Engineer: A tryptophan set among acidic residues marks this largely helical site. The target is a colicin D immunity protein domain-containing protein from an unclassified Curtobacterium.

Target sequence: MIDDGTRARGNIAHAQRLILLLQSGATSFRVFCSEIENSLRELDGYFDAHGSLIDSWEYFETVNALMLESEAFRPDVRTVEQHVNRLRENLMRLSETSSGE

Starting antibody Fv, with heavy (HC) and light (LC) chains each numbered sequentially: VH: DVQLQESGPSLVKPSQTLSLTCSVTGDSVTSNAWSWIRKFPGNRLEYMGYVSSSGGAYYNPSLKSRISITRDTSKNQYYLDLNSVTTEDTATYYCANRALVYWGQGTLVTVSA VL: DIVLTQSPATLSVTPGNSVSLSCRASQSVNKALHWYQQKSHESPRLLIKAASQLQSGIPSRFSGSGSGTDFTLSINSVETEDFGMYFCQQYDKSPWTFGGGTKLEIK

Here is the predicted structure of the unmutated complex.
Amino acid sequence: MIDDGTRARGNIAHAQRLILLLQSGATSFRVFCSEIENSLRELDGYFDAHGSLIDSWEYFETVNALMLESEAFRPDVRTVEQHVNRLRENLMRLSETSSGE
Amino acid sequence: DVQLQESGPSLVKPSQTLSLTCSVTGDSVTSNAWSWIRKFPGNRLEYMGYVSSSGGAYYNPSLKSRISITRDTSKNQYYLDLNSVTTEDTATYYCANRALVYWGQGTLVTVSA
Amino acid sequence: DIVLTQSPATLSVTPGNSVSLSCRASQSVNKALHWYQQKSHESPRLLIKAASQLQSGIPSRFSGSGSGTDFTLSINSVETEDFGMYFCQQYDKSPWTFGGGTKLEIK
């Protein structure tokens, strides 16, 4: 059985890669939301369900749903950036904790 | 066109489980995320939770011990189960997509002895 | 939870006049705020997305503005079909919350 710290580091790395792909335009919100959900759910349980990772993911899923409904929808760039930065910072904190184990 | 239709009992006794079905047409239940919302007497709306396109369920913390949202991909339906209801759960219940653009017509559920 | 406070609770207007409805959040929701209309015995109808983006099929007399904690829905030249309830809803933080509503009624 893989150690919980190793599993957490794998999920963090996966989420971090997806963020970079999203920011570079190499992935869509649909693919991003589809691929990141399981990693964030796994980390949320590991992080004691404080909800900060879930808040950002739910925001992105909502933007994706709005874009699927209307191609003309344009999410607010600053709000997207705030959620991306919040998620990145939280993943970095978890990475420090997981690696220190 | 996406259409949603709630179905289930209109009367439930206290302490029982309120169970509702949302039938989805015009989209696959696995291609989107799907919500439950309720409107109390007096026009107060509460977002109850949703099931994601991957099948994960997410709940309002105020309901977390009593609520279950599930889906059946073969029937293209998703469900609300609310346990241990009281008269304060009397409300009109709506299903909707995650973006809250497509709503069902709503079904009034009264909790009464 | 983020509390959305709508004011006024009731707004009486003569058709043809313009009105503004307020929604204030207990903490910043950035621009992650929608406006809905709900008439008696109907489901909510999305009017404005992301504070200011008009939903497809909604008349251009509706507009939204605001960011952070203070949001406004404006209706220029109110028409008789506009009377009903109006709700704001935030999606910046879980759980999603709705305002208490403003009833727009004929004066």

How do they meet?

Analyst: Every structure and outcome here is computed, with effects on binding read from how predicted complexes score. That tryptophan is target Trp57. HC Tyr50 and Tyr58 rest against it, while HC Arg98 pairs with target Glu58 and Glu61. The LC covers target Tyr59, Thr62 and Phe73 and reaches His83. This design is our first baseline.

Engineer: What happens with HC Ser31Asn plus LC Ala32Trp?

Analyst: The pair is predicted to be severely damaging. HC Ser31 has no stable contact, whereas LC Ala32 sits against target Tyr59. Tryptophan may be too bulky there, but the variant has no reliable pose, and neither edit can be blamed alone.

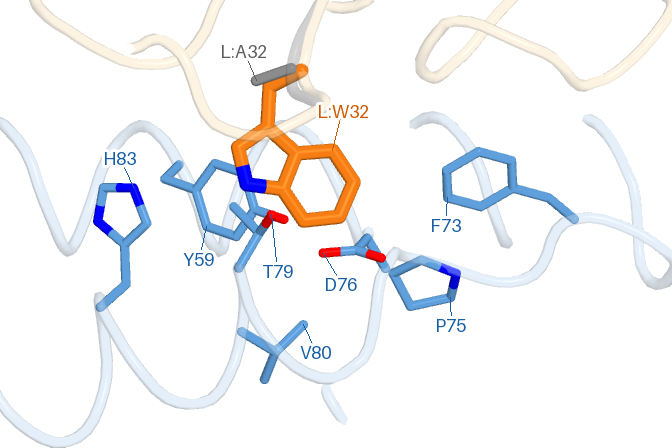
LC Ala32Trp, laid onto the earlier pose near target Tyr59, Phe73 and Thr79, with the old side chain gray, the new one orange and target residues blue. In every panel, a dashed line is a polar contact in that particular model; the text counts only contacts that most of the models share.

Engineer: And LC Asn30Ser with LC Lys31Gln, both in CDR-L1?

Analyst: Computed binding is essentially unchanged. Asn30 lies against target Thr79 and hydrogen-bonds to Gln82, while the shorter serine only grazes them. Glutamine rests on target Asp76 as lysine does, so the positive charge seems dispensable. The baseline stays.

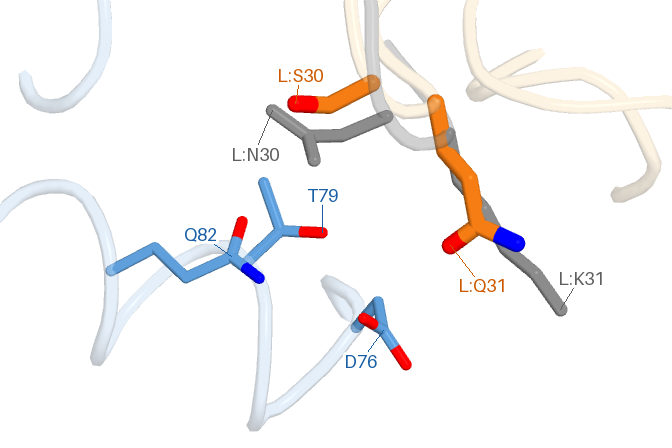
LC Asn30Ser and Lys31Gln beside target Asp76, Thr79 and Gln82.

Engineer: What about HC Val101Met in CDR-H3?

Analyst: It is predicted to be tolerated, with no real gain. Valine touches target Glu69, and the longer methionine also reaches Leu66. Hydrogen bonds from HC Tyr50 and Ala57 disappear, perhaps offsetting that. Valine remains.

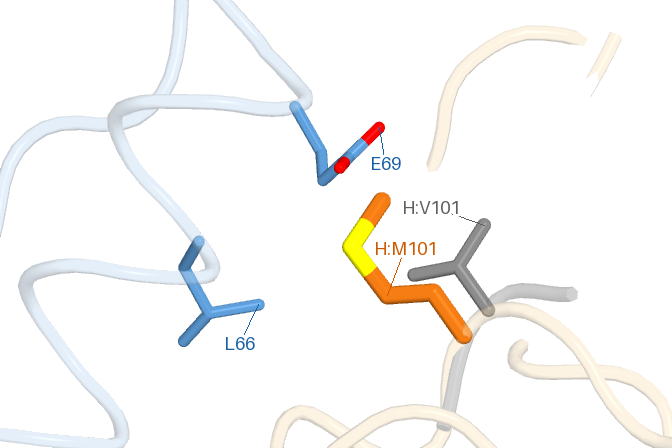
HC Val101Met with target Leu66 and Glu69.

Engineer: How does HC Ser52Arg in CDR-H2 fare?

Analyst: Predicted affinity increases. Serine hydrogen-bonds to target Glu37, whereas arginine forms a salt bridge with Asp44 and lies against Trp57. A long cation plausibly suits an aromatic ring surrounded by acids. Elsewhere, HC Ser54 and Ala57 lose hydrogen bonds, and LC Asp92 gains a salt bridge with target Arg86. This becomes the baseline.

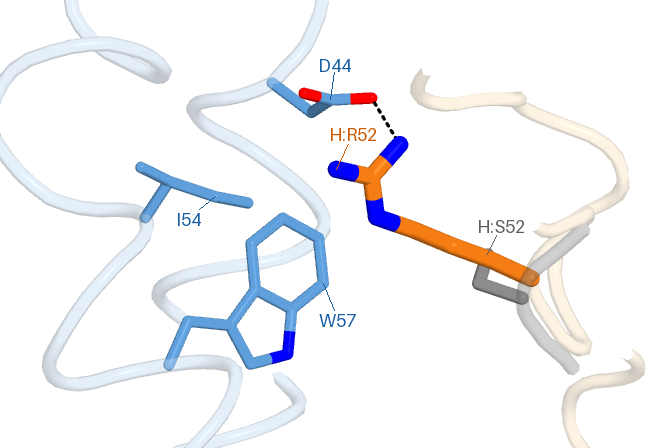
HC Ser52Arg near target Asp44, Ile54 and Trp57, with the old binder laid onto the new pose.

Engineer: What do HC Tyr102Asp and LC Asp92Arg do together?

Analyst: Computed binding goes down sharply. HC Tyr102 only brushes target Glu69, but LC Asp92, in CDR-L3, bonds to His83 and Arg86. Each edit could put like charges together, though that is conjecture without a dependable pose.

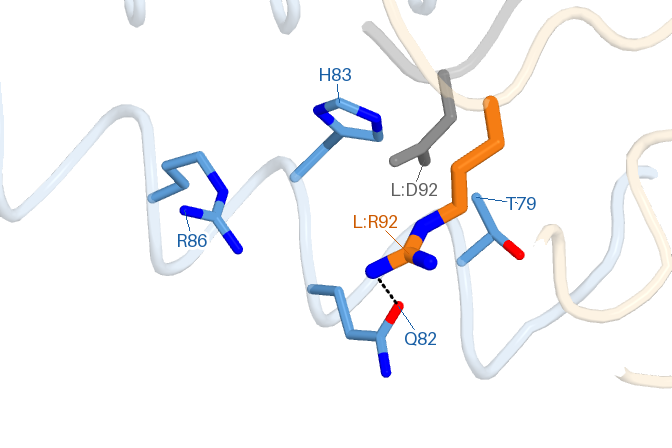
LC Asp92Arg near target Gln82, His83 and Arg86.

Engineer: Suppose we combine the reversion HC Arg52Ser with HC Tyr58Ala?

Analyst: That variant is inferior by the score. Serine gives up the contacts with target Asp44 and Trp57, and alanine loses the tyrosine's packing against Ile54. Both small residues hardly reach the target. Since the reversion undoes an earlier gain, the tyrosine's own share is unclear.

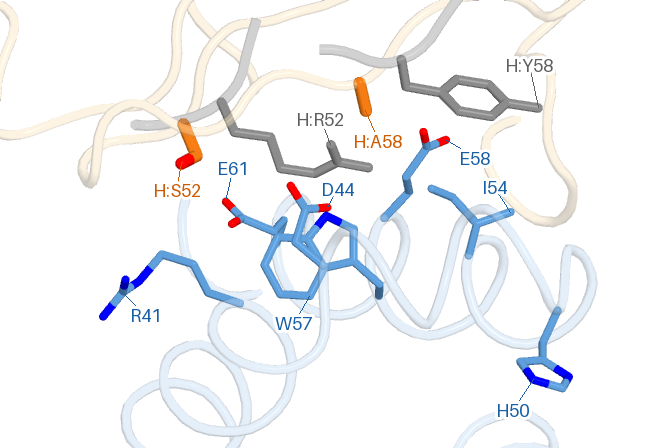
HC Arg52Ser and Tyr58Ala near target Asp44, Ile54, Trp57 and Glu58.

Engineer: What about HC Ser54Arg with LC Ser94Asp?

Analyst: The predicted effect is strongly negative. HC Ser54 rests on target Arg41, while arginine hydrogen-bonds to Asn38 instead, and HC Arg52 loses its salt bridge. LC Asp94 keeps the backbone hydrogen bond to target Asp55 but brings an acid toward an acidic patch. Repulsion at either position is possible.

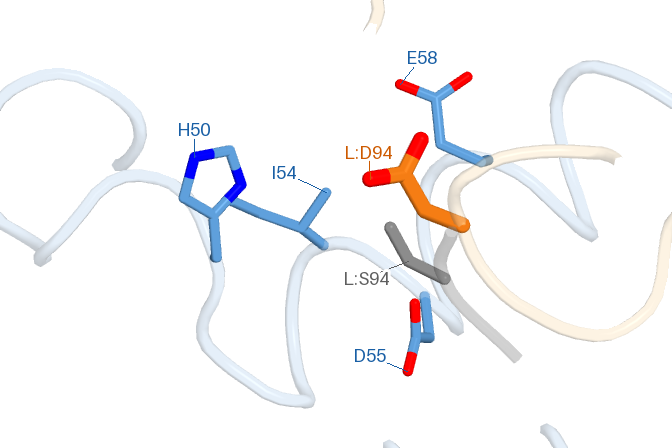
LC Ser94Asp near target Ile54, Asp55 and Glu58.

Engineer: And LC Asp92Phe alone?

Analyst: Predicted affinity decreases greatly. Phenylalanine settles against target Thr79, abandoning the aspartate's hydrogen bonds to His83 and Arg86 and its salt bridge with Arg86. HC Arg98 also loses its pairing with target Glu61. Nonpolar packing appears a poor substitute for those polar links.

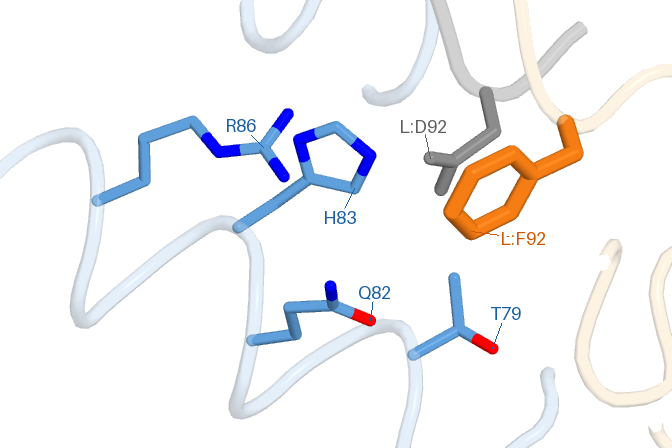
LC Asp92Phe among target Thr79, His83 and Arg86.

Engineer: What does LC Asp92Ser do?

Analyst: It too is far inferior by the score. Serine is small and polar, yet it scarcely meets target His83 and loses Arg86. So bulk alone cannot explain the phenylalanine result, and the carboxylate itself probably matters.

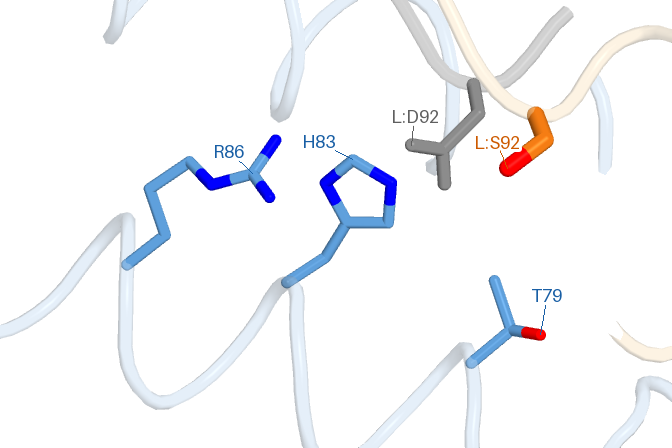
LC Asp92Ser with target Thr79, His83 and Arg86.

Engineer: How about LC Ala32Glu in CDR-L1?

Analyst: Computed binding goes down. Glutamate keeps the contact with target Tyr59 and adds a hydrogen bond to Thr79, but it comes close to the negative Asp76. The salt bridge from LC Asp92 also goes. With the tryptophan variant, this suggests that a small, neutral residue fits best.

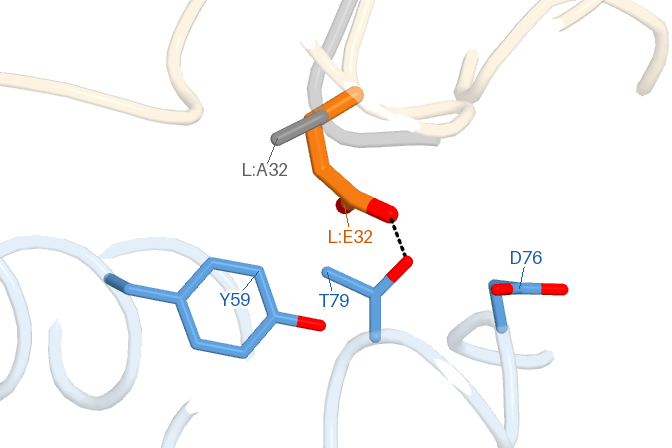
LC Ala32Glu beside target Tyr59, Asp76 and Thr79.

Engineer: What comes of HC Tyr58Asp plus LC Ser94Arg?

Analyst: The predicted effect is negative. HC Asp58 loses the ring's contact with target Ile54 and sits near the like-charged Glu58. LC Arg94 retains the backbone bond to target Asp55 and adds packing on Ile54 and Glu58, but LC Asp92 again loses its salt bridge. The two edits' effects cannot be separated.

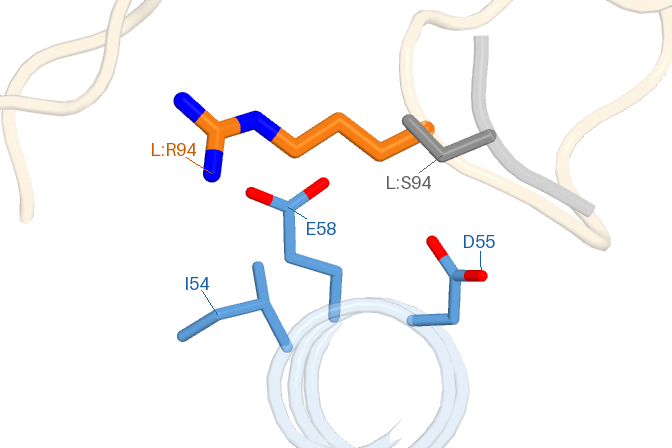
LC Ser94Arg beside target Ile54, Asp55 and Glu58.

Engineer: And HC Ser54His with HC Arg98Lys?

Analyst: Predicted affinity increases greatly, making this the baseline. Histidine keeps serine's contact with target Arg41 and adds a hydrogen bond to it. In CDR-H3, lysine only skims target Glu58 and Glu61, where arginine forms salt bridges, and HC Arg52 loses its bridge to Asp44. The contacts do not explain so large a gain, and the credit belongs to the pair.

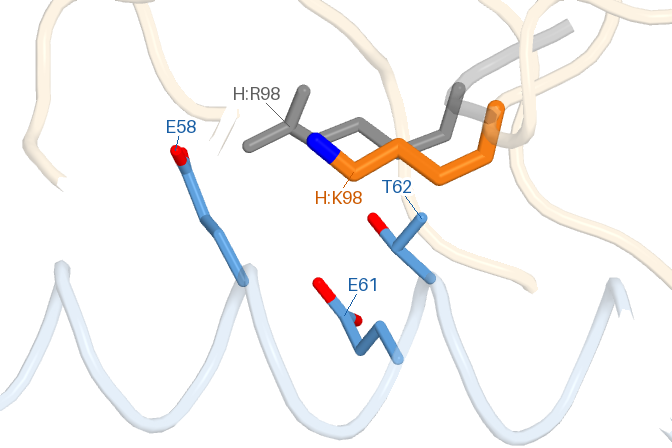
HC Arg98Lys near target Glu58, Glu61 and Thr62.

Engineer: From there, what does HC His54Glu do?

Analyst: It is predicted to be damaging. Glutamate still lies against target Arg41 and replaces histidine's hydrogen bond with a salt bridge. However, HC Arg52 now sits close to that same positive residue, and target Glu37 is nearby to oppose an acid. Histidine may suit these mixed charges better, so it stays.

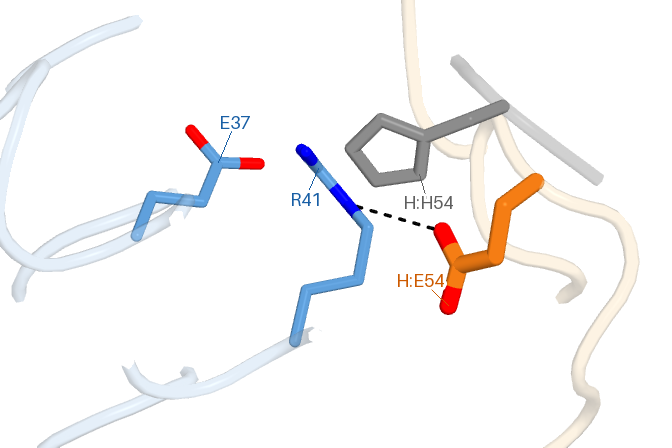
HC His54Glu with target Glu37 and Arg41.

Engineer: What about LC Lys31Tyr?

Analyst: Computed binding goes down. Tyrosine preserves the contact with target Asp76 and the backbone bond to Thr79, and it adds packing and a hydrogen bond at Arg78. LC Asn30 slips off target Gln82, but the contacts offer no clear reason for the decline.

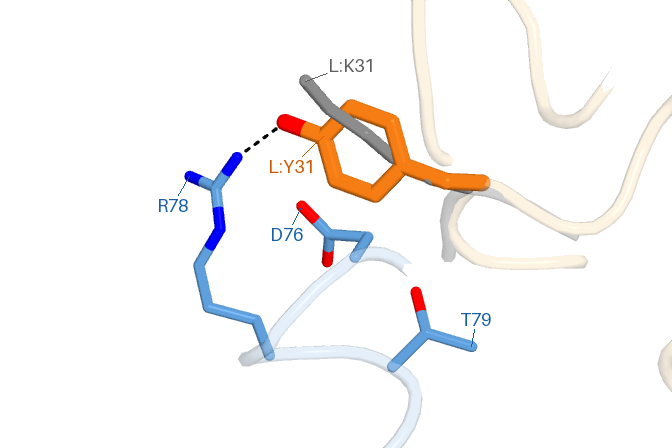
LC Lys31Tyr near target Asp76, Arg78 and Thr79.

Engineer: And HC Val101Leu with LC Tyr91Phe?

Analyst: The pair is predicted to be advantageous and becomes the baseline. Leucine keeps valine's contact with target Glu69 and extends to Leu66. In CDR-L3, phenylalanine lies against target Tyr59 and Thr62 just as tyrosine does, so the hydroxyl seems unnecessary. Better nonpolar packing is plausible, but methionine also reaches Leu66 without a gain, and neither edit is isolated.

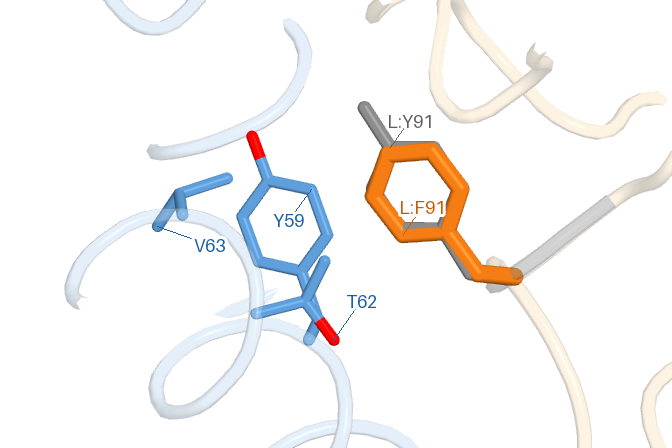
LC Tyr91Phe near target Tyr59, Thr62 and Val63.

Engineer: Which design comes out best overall?

Analyst: That last baseline, carrying HC Ser52Arg, Ser54His, Arg98Lys and Val101Leu, plus LC Tyr91Phe. It is far superior to the start by the score, with a confidently modelled interface.

Final sequences: VH: DVQLQESGPSLVKPSQTLSLTCSVTGDSVTSNAWSWIRKFPGNRLEYMGYVRSHGGAYYNPSLKSRISITRDTSKNQYYLDLNSVTTEDTATYYCANKALLYWGQGTLVTVSA VL: DIVLTQSPATLSVTPGNSVSLSCRASQSVNKALHWYQQKSHESPRLLIKAASQLQSGIPSRFSGSGSGTDFTLSINSVETEDFGMYFCQQFDKSPWTFGGGTKLEIK

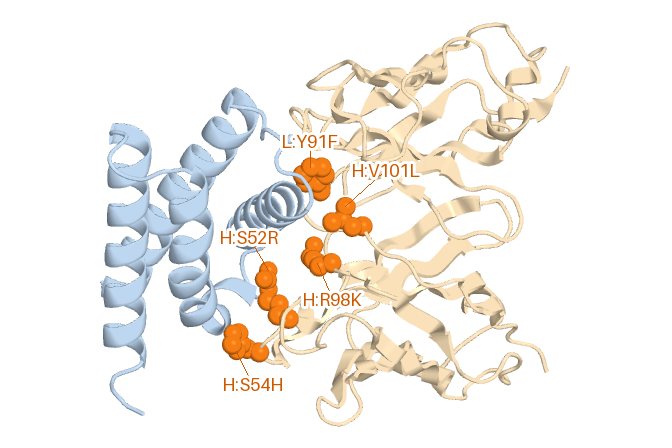
The whole final complex, with the target pale blue, the binder pale orange and side chains that differ from the start as orange spheres.

Engineer: So what does this target want from a binder?

Analyst: The predictions favor a long cation at HC 52, lying on target Trp57 within reach of acids. Its salt-bridge partners vary, ending as Glu37 and Glu61. They also favor an aspartate at LC 92, facing target His83 and Arg86, where every replacement tried is predicted to be very costly.

HC His54 against target Arg41 is favored together with HC Lys98 beside Glu58. Nonpolar cover comes from another pair, HC Leu101 on target Leu66 and LC Phe91 on Tyr59. The best design also keeps HC Tyr58 against target Ile54, a small alanine at LC 32 and serine at LC 94.

The predictions argue against acids at HC 54 or LC 32, tyrosine at LC 31 and, less certainly, bulk at LC 32 or losing the ring at HC 58. An added hydrogen bond or salt bridge is not enough to raise computed binding, so each needs weighing against the charges around it.